The target is a DNA-binding protein from Enterobacterales.

Target sequence: MDQKNWKVEKQSEEYIKAVKRTITELPGGYSEAADWLGITENSLFNRLRVNGDQTFPIAWAKVLQKAGGTTYVIDALAKSCGGTFVPFPENDNLGATDIHQKLLEVYEDVSSYSRLVTEATEDGEVDQLELEQLEMGLYKSTVTMQQHLCLVIKTFCNPEKVNAPSCSSGRSIATKSICVES

Starting binder: GRKYHFDKEEFQRILQEFEQELKKFFKKLERARSSSSPSSEEYRSLLSQYNRIIQDFRQRMMQFFQDVRNQ

Structure prediction before any mutation:
């Protein structure tokens, strides 16, 4: 049946599952998603069937991800290709001078994830849903770690004034300056 | 639904090895920061090392989760 016809499925179960999760994480759920896309909820549900006649366009998935601030769809696509998606860090962390603190936060994230998994699996068993939740936790933790790497790299490779006069001025007076570390 | 045995000792072993690799990397990063700003080649080496540590961890954990599913 399938050697020449490994054929493109119209949309994979994993893709649809990611879209559904994107929608349910919107504050208004399916109603909000339909509004963003300019369609009815019935039309939305029809496009979410794995083997239906209609597909869920990637352009719509991008809109919903942007609206919800999530990356479930692109994560699923990257995973299907044997990789992972790592978004660029947000520029809302203007305290880049706290790189040491950010590195400690990565370390704490690893410990927190370990404790969460240990507690969630305390009886030594998991069901399918729990296993999916633990895998999602893994993805979130490692994406955060890679985002912190991007921030570290930005600071190390292109600090705007890594040798600014304040940092290397040689002033003997103990003053707090913009660029001299405490 | 179906229940799977979760081997907590194997999970912890994978995580502990990852934490050890992170500790080694962070010590290396601190030494580089204390000495001078990294050169372009040092930067690429540090980036490559960190990415490899993360990718190895993901691969091992994904294999662990697959082994759980294949019970």
């Amino acid at each position: 049946m399938d050697q020449k016809n490994w054929k493109v499925e119209k949309q994979s179960e994993e893709y649809i599952k990611a879209v559904k999760r994107t929608i349910t994480e919107l504050p208004g759920g399916y109603s909000e998603a339909a509004d963003w896309l300019g369609i009815t909820e019935n039309s939305l549900f029809n496009r979410l069937r794995v083997n239906g006649d209609q597909t869920f366009p990637i352009a719509w998935a991008k809109v919903l991800q942007k609206a919800g601030g999530t990356t479930y769809v692109i994560d699923a696509l990257a995973k299907s290709c044997g990789g992972t998606f790592v978004p660029f860090p947000e520029n809302d962390n203007l305290g880049a001078t706290d790189i040491h603190q950010k590195l400690l936060e990565v370390y704490e994230d690893v410990s927190s994830y370990s404790r969460l998994v240990t507690e969630a699996t305390e009886d030594g068993e998991v069901d399918q849903l729990e296993l999916e939740q633990l895998e999602m936790g893994l993805y979130k933790s490692t994406v955060t770690m890679q985002q912190h790497l991007c921030l570290v790299i930005k600071t190390f490779c292109n600090p705007e004034k890594v040798n600014a006069p304040s940092c290397s001025s040689g002033r003997s007076i103990a003053t707090k300056s913009i660029c001299v570390e405490s | 639904g179906r229940k799977y045995h979760f081997d907590k000792e194997e999970f912890q072993r994978i995580l502990q090895e990852f934490e050890q690799e992170l500790k080694k990397f962070f010590k290396k990063l601190e030494r580089a920061r204390s000495s001078s700003s990294p050169s372009s080649e040092e930067y690429r080496s540090l980036l490559s090392q960190y990415n490899r540590i993360i990718q190895d961890f993901r691969q091992r954990m994904m294999q662990f989760f697959q082994d759980v599913r294949n019970q």

All structures and effects described here are computed predictions, not measurements.

## Trial 1

Binder residues K3 and Y4 lie against target D127, Y4 also hydrogen-bonding to V126 and Q128. K8 meets target T121 and E122, and Y43 meets I153 and C157. What does K3R/Y4M/K8R/Y43F do?

Prediction: A gain, and this becomes the baseline. R3 forms salt bridges with target D123, E125, D127 and E130, M4 reaches L131, and F43 meets F156. Arginine suits an acidic loop, but no single mutation can be credited.

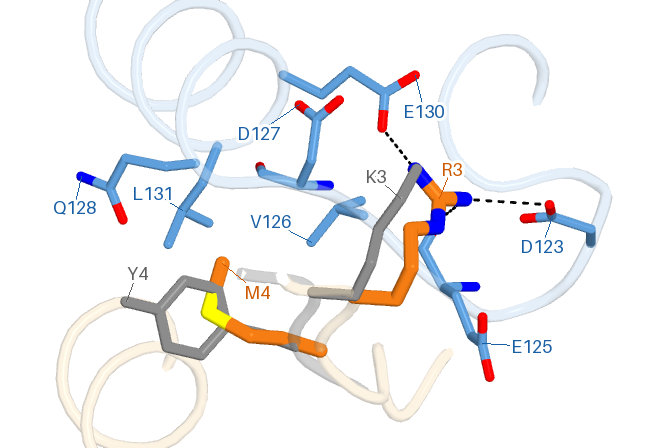
Y4M and K3R near target D123, E125, D127 and L131, with old side chains gray, new ones orange and target residues blue. These views use one predicted model apiece and draw its polar contacts as dashes; the description keeps to bonds found in a majority of the models.

## Trial 2

Binder E19 rests on target V110, while S40 has no lasting partner. How does E19H/S40A fare?

Prediction: It is predicted to bind worse. H19 only grazes V110, and binder F18 loses that residue too. Looser packing may contribute, though S40A could share the blame.

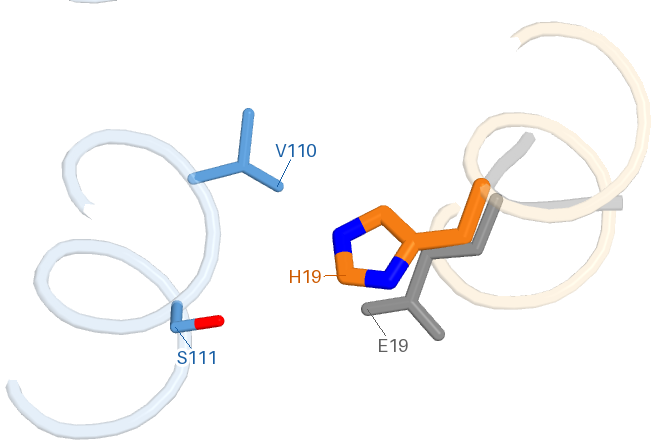
E19H beside target V110 and S111.

## Trial 3

Binder F6 covers target V117, T121, V126 and L134. What happens when it shrinks in F6V/S40A?

Prediction: A loss. V6 keeps the backbone hydrogen bond to target G124 but no longer reaches V117 or L134. Either that gap, in this setting, or the recurring S40A could be responsible.

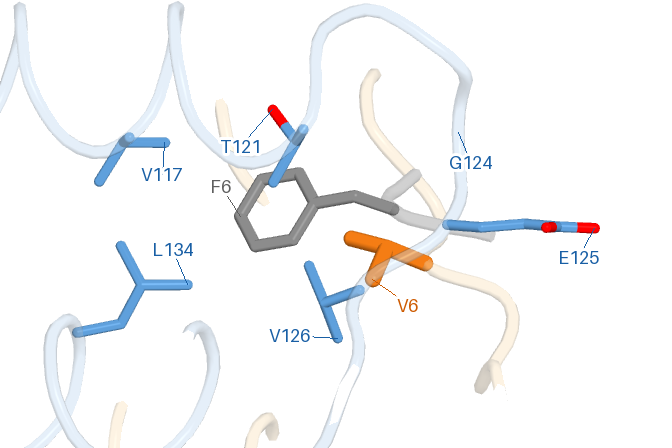
F6V among target V117, T121, V126 and L134.

## Trial 4

Binder F11 contacts target Y113 and V117, and L47 contacts I153. What comes of trimming both, with F11A/L47A?

Prediction: The pair is predicted to be helpful and joins the baseline. A11 just brushes V117, A47 retains I153, and binder L15 now meets Y113. Less bulk may let the helices settle against the target.

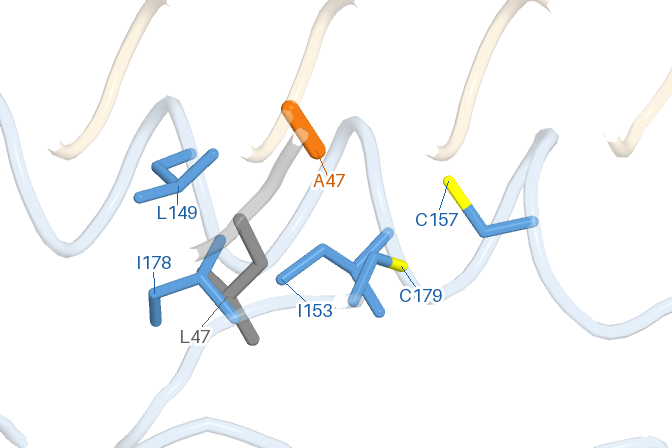
L47A near target L149, I153 and C157.

## Trial 5

Binder L29 touches target V152, and F43 touches F156. What about L29F/F43E?

Prediction: A large loss, despite new contacts. F29 reaches target I99, L103 and F156, and E43 forms a salt bridge with K161. Binder F26 loses V106 and H148, suggesting that the added ring disturbs packing; a charge beside nonpolar F156 may also be costly.

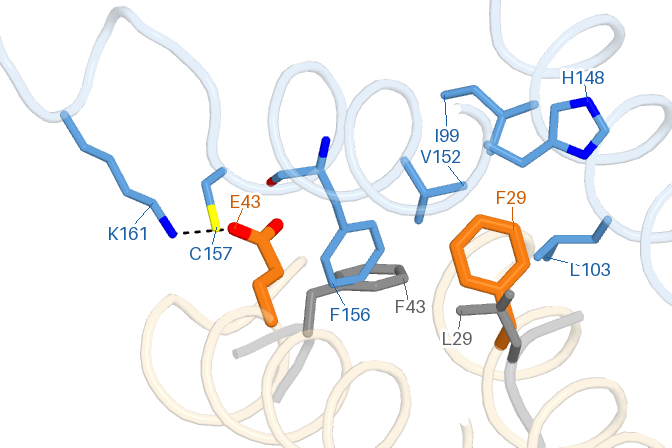
L29F and F43E near target L103, V152, F156 and K161.

## Trial 6

Binder L22 skims target V106, V110 and M145, while R33 leans on F156. Does L22F/R33E matter?

Prediction: Little changes, and the baseline stays. F22 meets V106 and Y107 as binder F26 loses V106, perhaps an even trade. E33 still touches F156 despite the reversed charge.

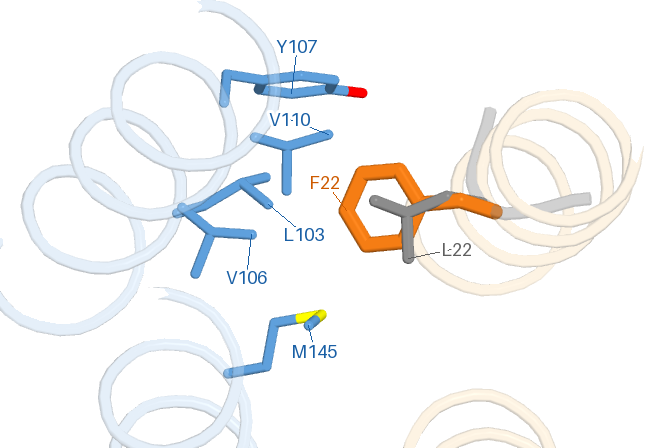
L22F near target V106, Y107, V110 and M145.

## Trial 7

In the current baseline, binder R3 lies against target E125 and R33 against F156. What follows from R3G/R33K?

Prediction: The pair is predicted to be harmless, though it is not kept. K33 retains F156, while G3 hardly reaches the acidic loop. The arginine contacts at position 3 therefore seem dispensable.

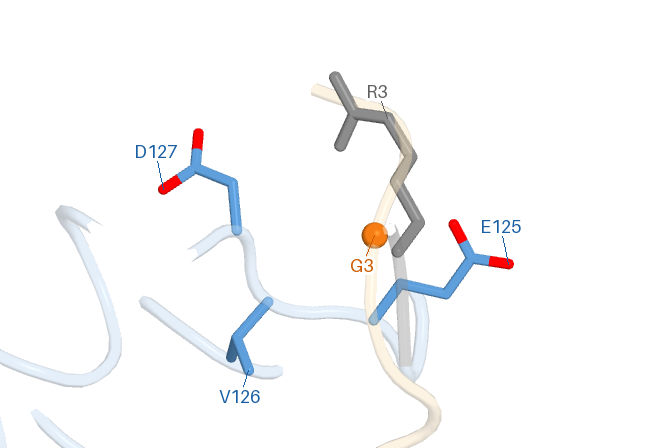
R3G beside target E125, V126 and D127.

## Trial 8

Binder N51 sits on target L149, and Q55 grazes Q146. What if the amides trade places, in N51Q/Q55N?

Prediction: No real difference, so neither is adopted. Q51 adds a hydrogen bond to Q146, which may be worth little where water competes for both partners.

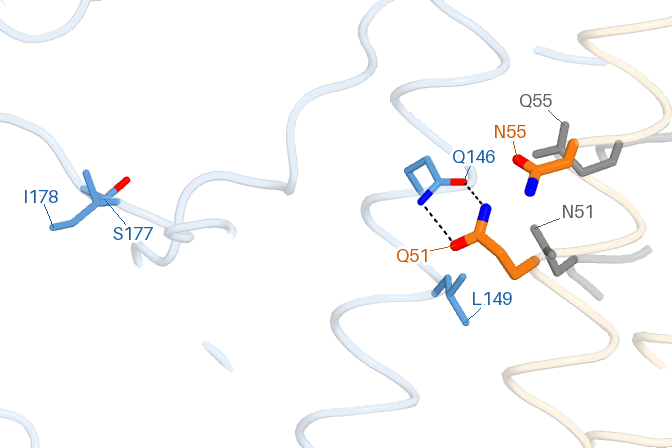
N51Q and Q55N near target Q146 and L149.

## Trial 9

Binder R3 touches target E125, and M4 touches V126, D127 and L131. What does restoring the starting residues, R3K/M4Y, do?

Prediction: It comes out level, and the baseline holds. K3 meets D127, and Y4 hydrogen-bonds to Q128. Both methionine and tyrosine keep the backbone bond to V126, which may matter more than the side chain.

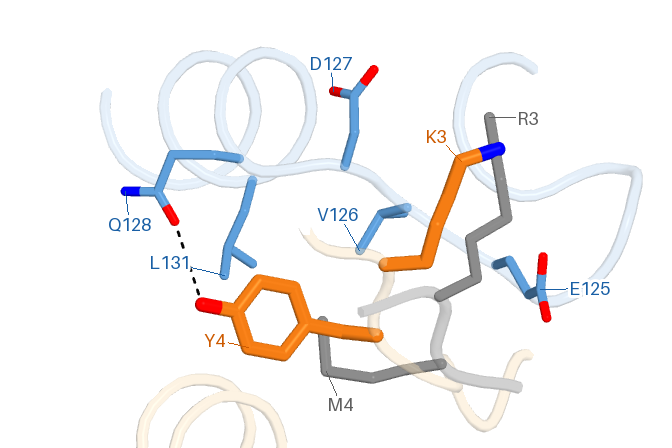
M4Y and R3K beside target E125, V126, D127 and Q128.

## Trial 10

Binder R8 hydrogen-bonds to the backbone of target T121. S48 has no regular partner, N51 touches L149, and M62 skims L138. How does R8K/S48A/N51Q/M62L compare?

Prediction: About equal, and it is set aside. K8 loses the hydrogen bond, Q51 keeps L149, and L62 sits more closely on L138. The effects may be small or may cancel.

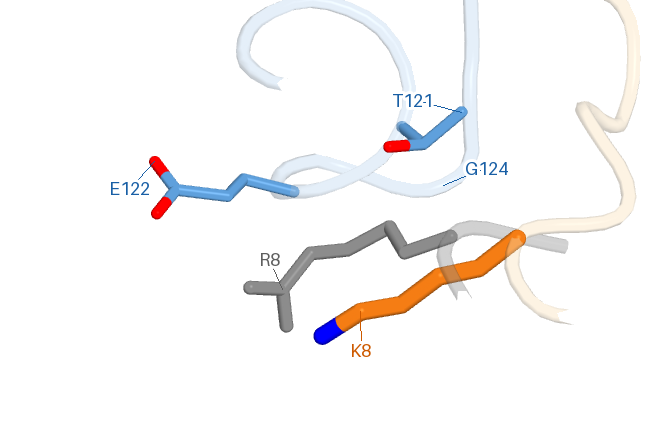
R8K near target T121, E122 and G124.

## Trial 11

Binder Y50 hydrogen-bonds to target H148, and F65 lies against L131, L134 and E135. What is the effect of Y50F/F65W?

Prediction: It is predicted to bind far worse. Lacking the hydroxyl, F50 loses H148 and meets L103 and V106. W65 reaches Y113 and V117, while binder F6 loses V117 and L134. Crowding by tryptophan and the missing hydrogen bond are both plausible causes.

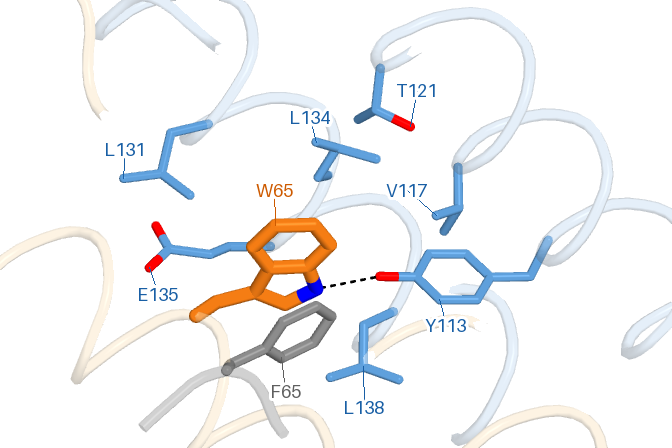
F65W among target Y113, V117, L131 and L134.

## Trial 12

Binder R3 touches target E125, R44 hydrogen-bonds to the C157 backbone, Y50 to H148, and V68 rests on L131. Where does R3K/R44M/Y50I/V68P lead?

Prediction: To a large loss, with no reliable placement of the binder and so no contacts to interpret. Proline may disrupt the second helix, and isoleucine cannot supply the tyrosine's hydrogen bond. R3K, tolerated earlier, is a less likely cause.

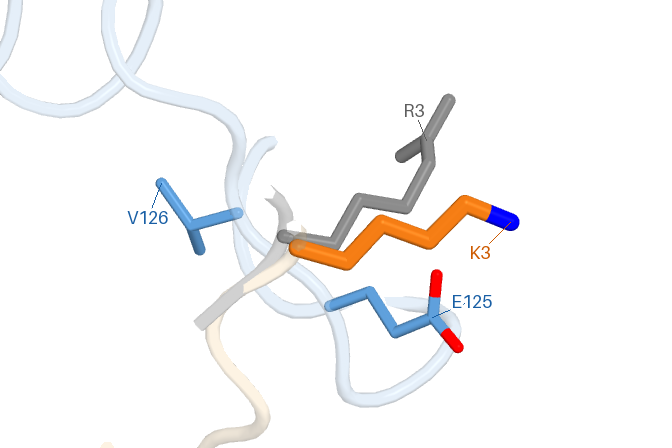
R3K with target E125 and V126.

## Trial 13

Binder F18 contacts target V110 and M145, and A47 contacts I153. What should we expect of F18K/A47V?

Prediction: The pair is predicted to be harmful. K18 finds no stable partner, and its charge probably suits this nonpolar patch poorly. V47 adds L149, but binder S40 and R44 lose packing against C157, so extra bulk may also hurt.

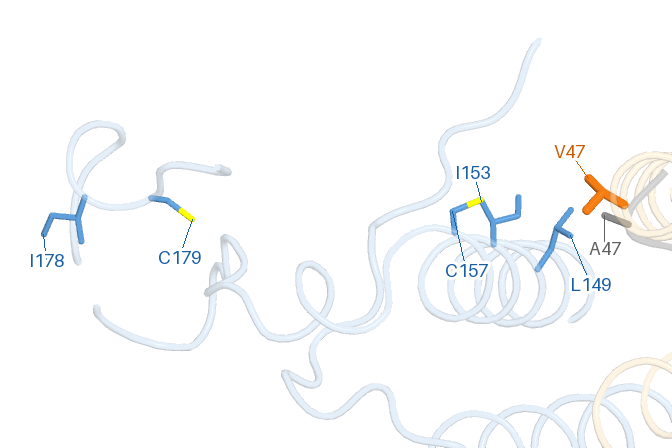
A47V near target L149, I153 and C157.

## Trial 14

Binder R44 hydrogen-bonds to the backbone of target C157, and M62 brushes L138. Does R44K/M62R shift anything?

Prediction: Essentially nothing, and the baseline remains. K44 touches C157 without the hydrogen bond, suggesting that the bond is optional. R62 makes only glancing contacts.

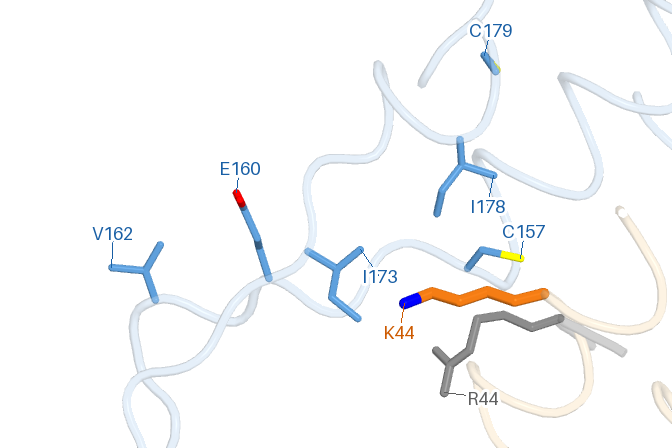
R44K near target C157, E160 and V162.

## Trial 15

Binder R2 skims target V126 to Q128, F6 reaches V117 and L134, L15 meets Y113, S114 and V117, and R33 touches F156. How does R2M/F6T/L15N/R33Q do?

Prediction: It is predicted to be harmless, but is not carried forward. N15 retains only S114. T6 gives up V117 and L134 but keeps the backbone bond to G124 and adds another, which may compensate.

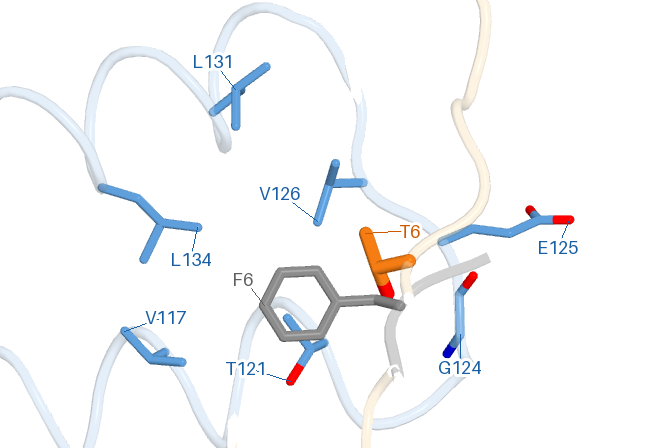
F6T among target T121, G124, E125 and V126.

## Trial 16

Binder N51 touches target L149, and R69 touches L131 and forms a salt bridge with E135. What do the lysines of N51K/R69K bring?

Prediction: No appreciable change, leaving the baseline in place. These contacts all survive, so either positive side chain appears to serve at position 69.

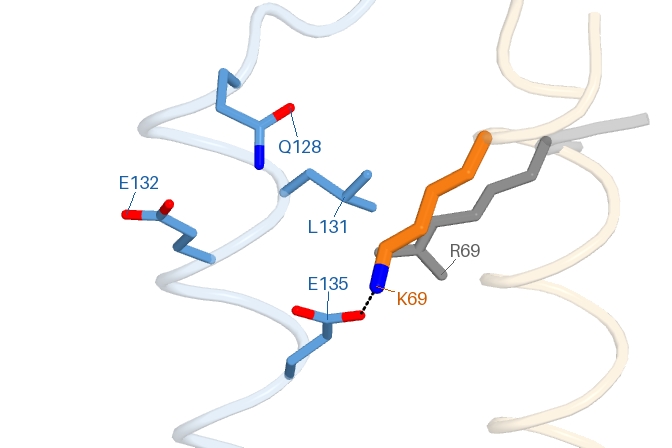
R69K near target L131 and E135.

## Trial 17

Binder F18 meets target V110 and M145, E19 hydrogen-bonds to S114, E30 has no settled partner, and N51 touches L149. What results from F18A/E19L/E30A/N51Q?

Prediction: A draw, and the mutations are dropped. A18 loses the ring's contacts, L19 rests on V110, and binder Q12 gains hydrogen bonds to S114 and T118. Losing the ring is apparently tolerable here, so trial 13 more likely reflects the lysine or A47V.

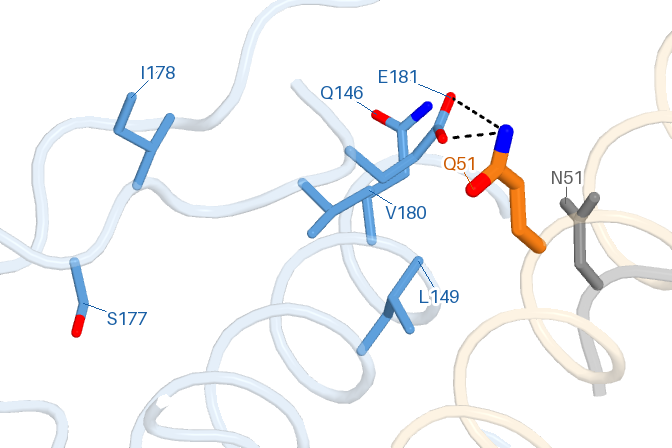
N51Q near target Q146 and L149.

## Trial 18

Binder F6 reaches target V117 and L134, and nearby F65 touches L131, L134 and E135. What happens with F6V/F65L?

Prediction: A gain, and both mutations enter the baseline. L65 keeps the ring's partners, V6 stays on the target loop, and binder Q12 hydrogen-bonds to T118. F6V was part of a loss in trial 3, but there it came with S40A and the larger F11 and L47. Less crowding may help now, though neither mutation is tested alone.

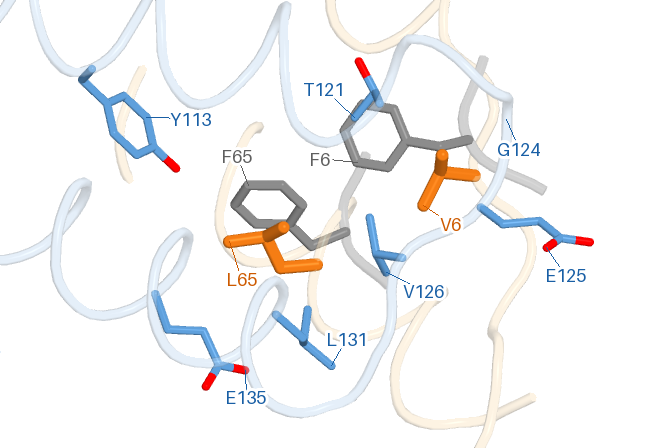
F6V and F65L near target T121, V126, L131 and E135.

## What the target wants

The best design, from trial 18, is predicted to bind far better than the start.

Final binder: GRRMHVDREEAQRILQEFEQELKKFFKKLERARSSSSPSSEEFRSLASQYNRIIQDFRQRMMQFLQDVRNQ

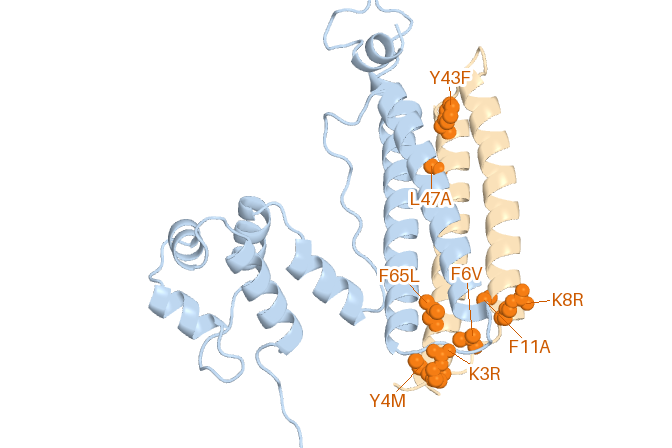
The whole final complex, with the target pale blue, the binder pale orange and side chains that differ from the start as orange spheres.

The predictions favor nonpolar side chains along the target's helices, without excess bulk. Binder F26 covers target L103, V106 and Y107, F43 meets F156, and L65 meets L131 and L134. Binder I54, F57 and M61 line target M145, L149, Y113 and L138, though they are never varied. Alanine at binder positions 11 and 47 is favored as a pair, as is valine at 6 with leucine at 65.

The polar contacts to preserve are the backbone bonds from binder positions 4 and 6 to target V126 and G124, and probably Y50's bond to H148, since both designs replacing that tyrosine show large predicted losses. Arginine or lysine at binder position 69 suits target E135, while positions 3, 33 and 51 tolerate variety.

The predictions disfavor combinations that put larger rings at binder positions 29 or 65, charges at 18 or 43, alanine at 40, or proline at 68. None of these is tested alone, so each is a caution about a likely contributor.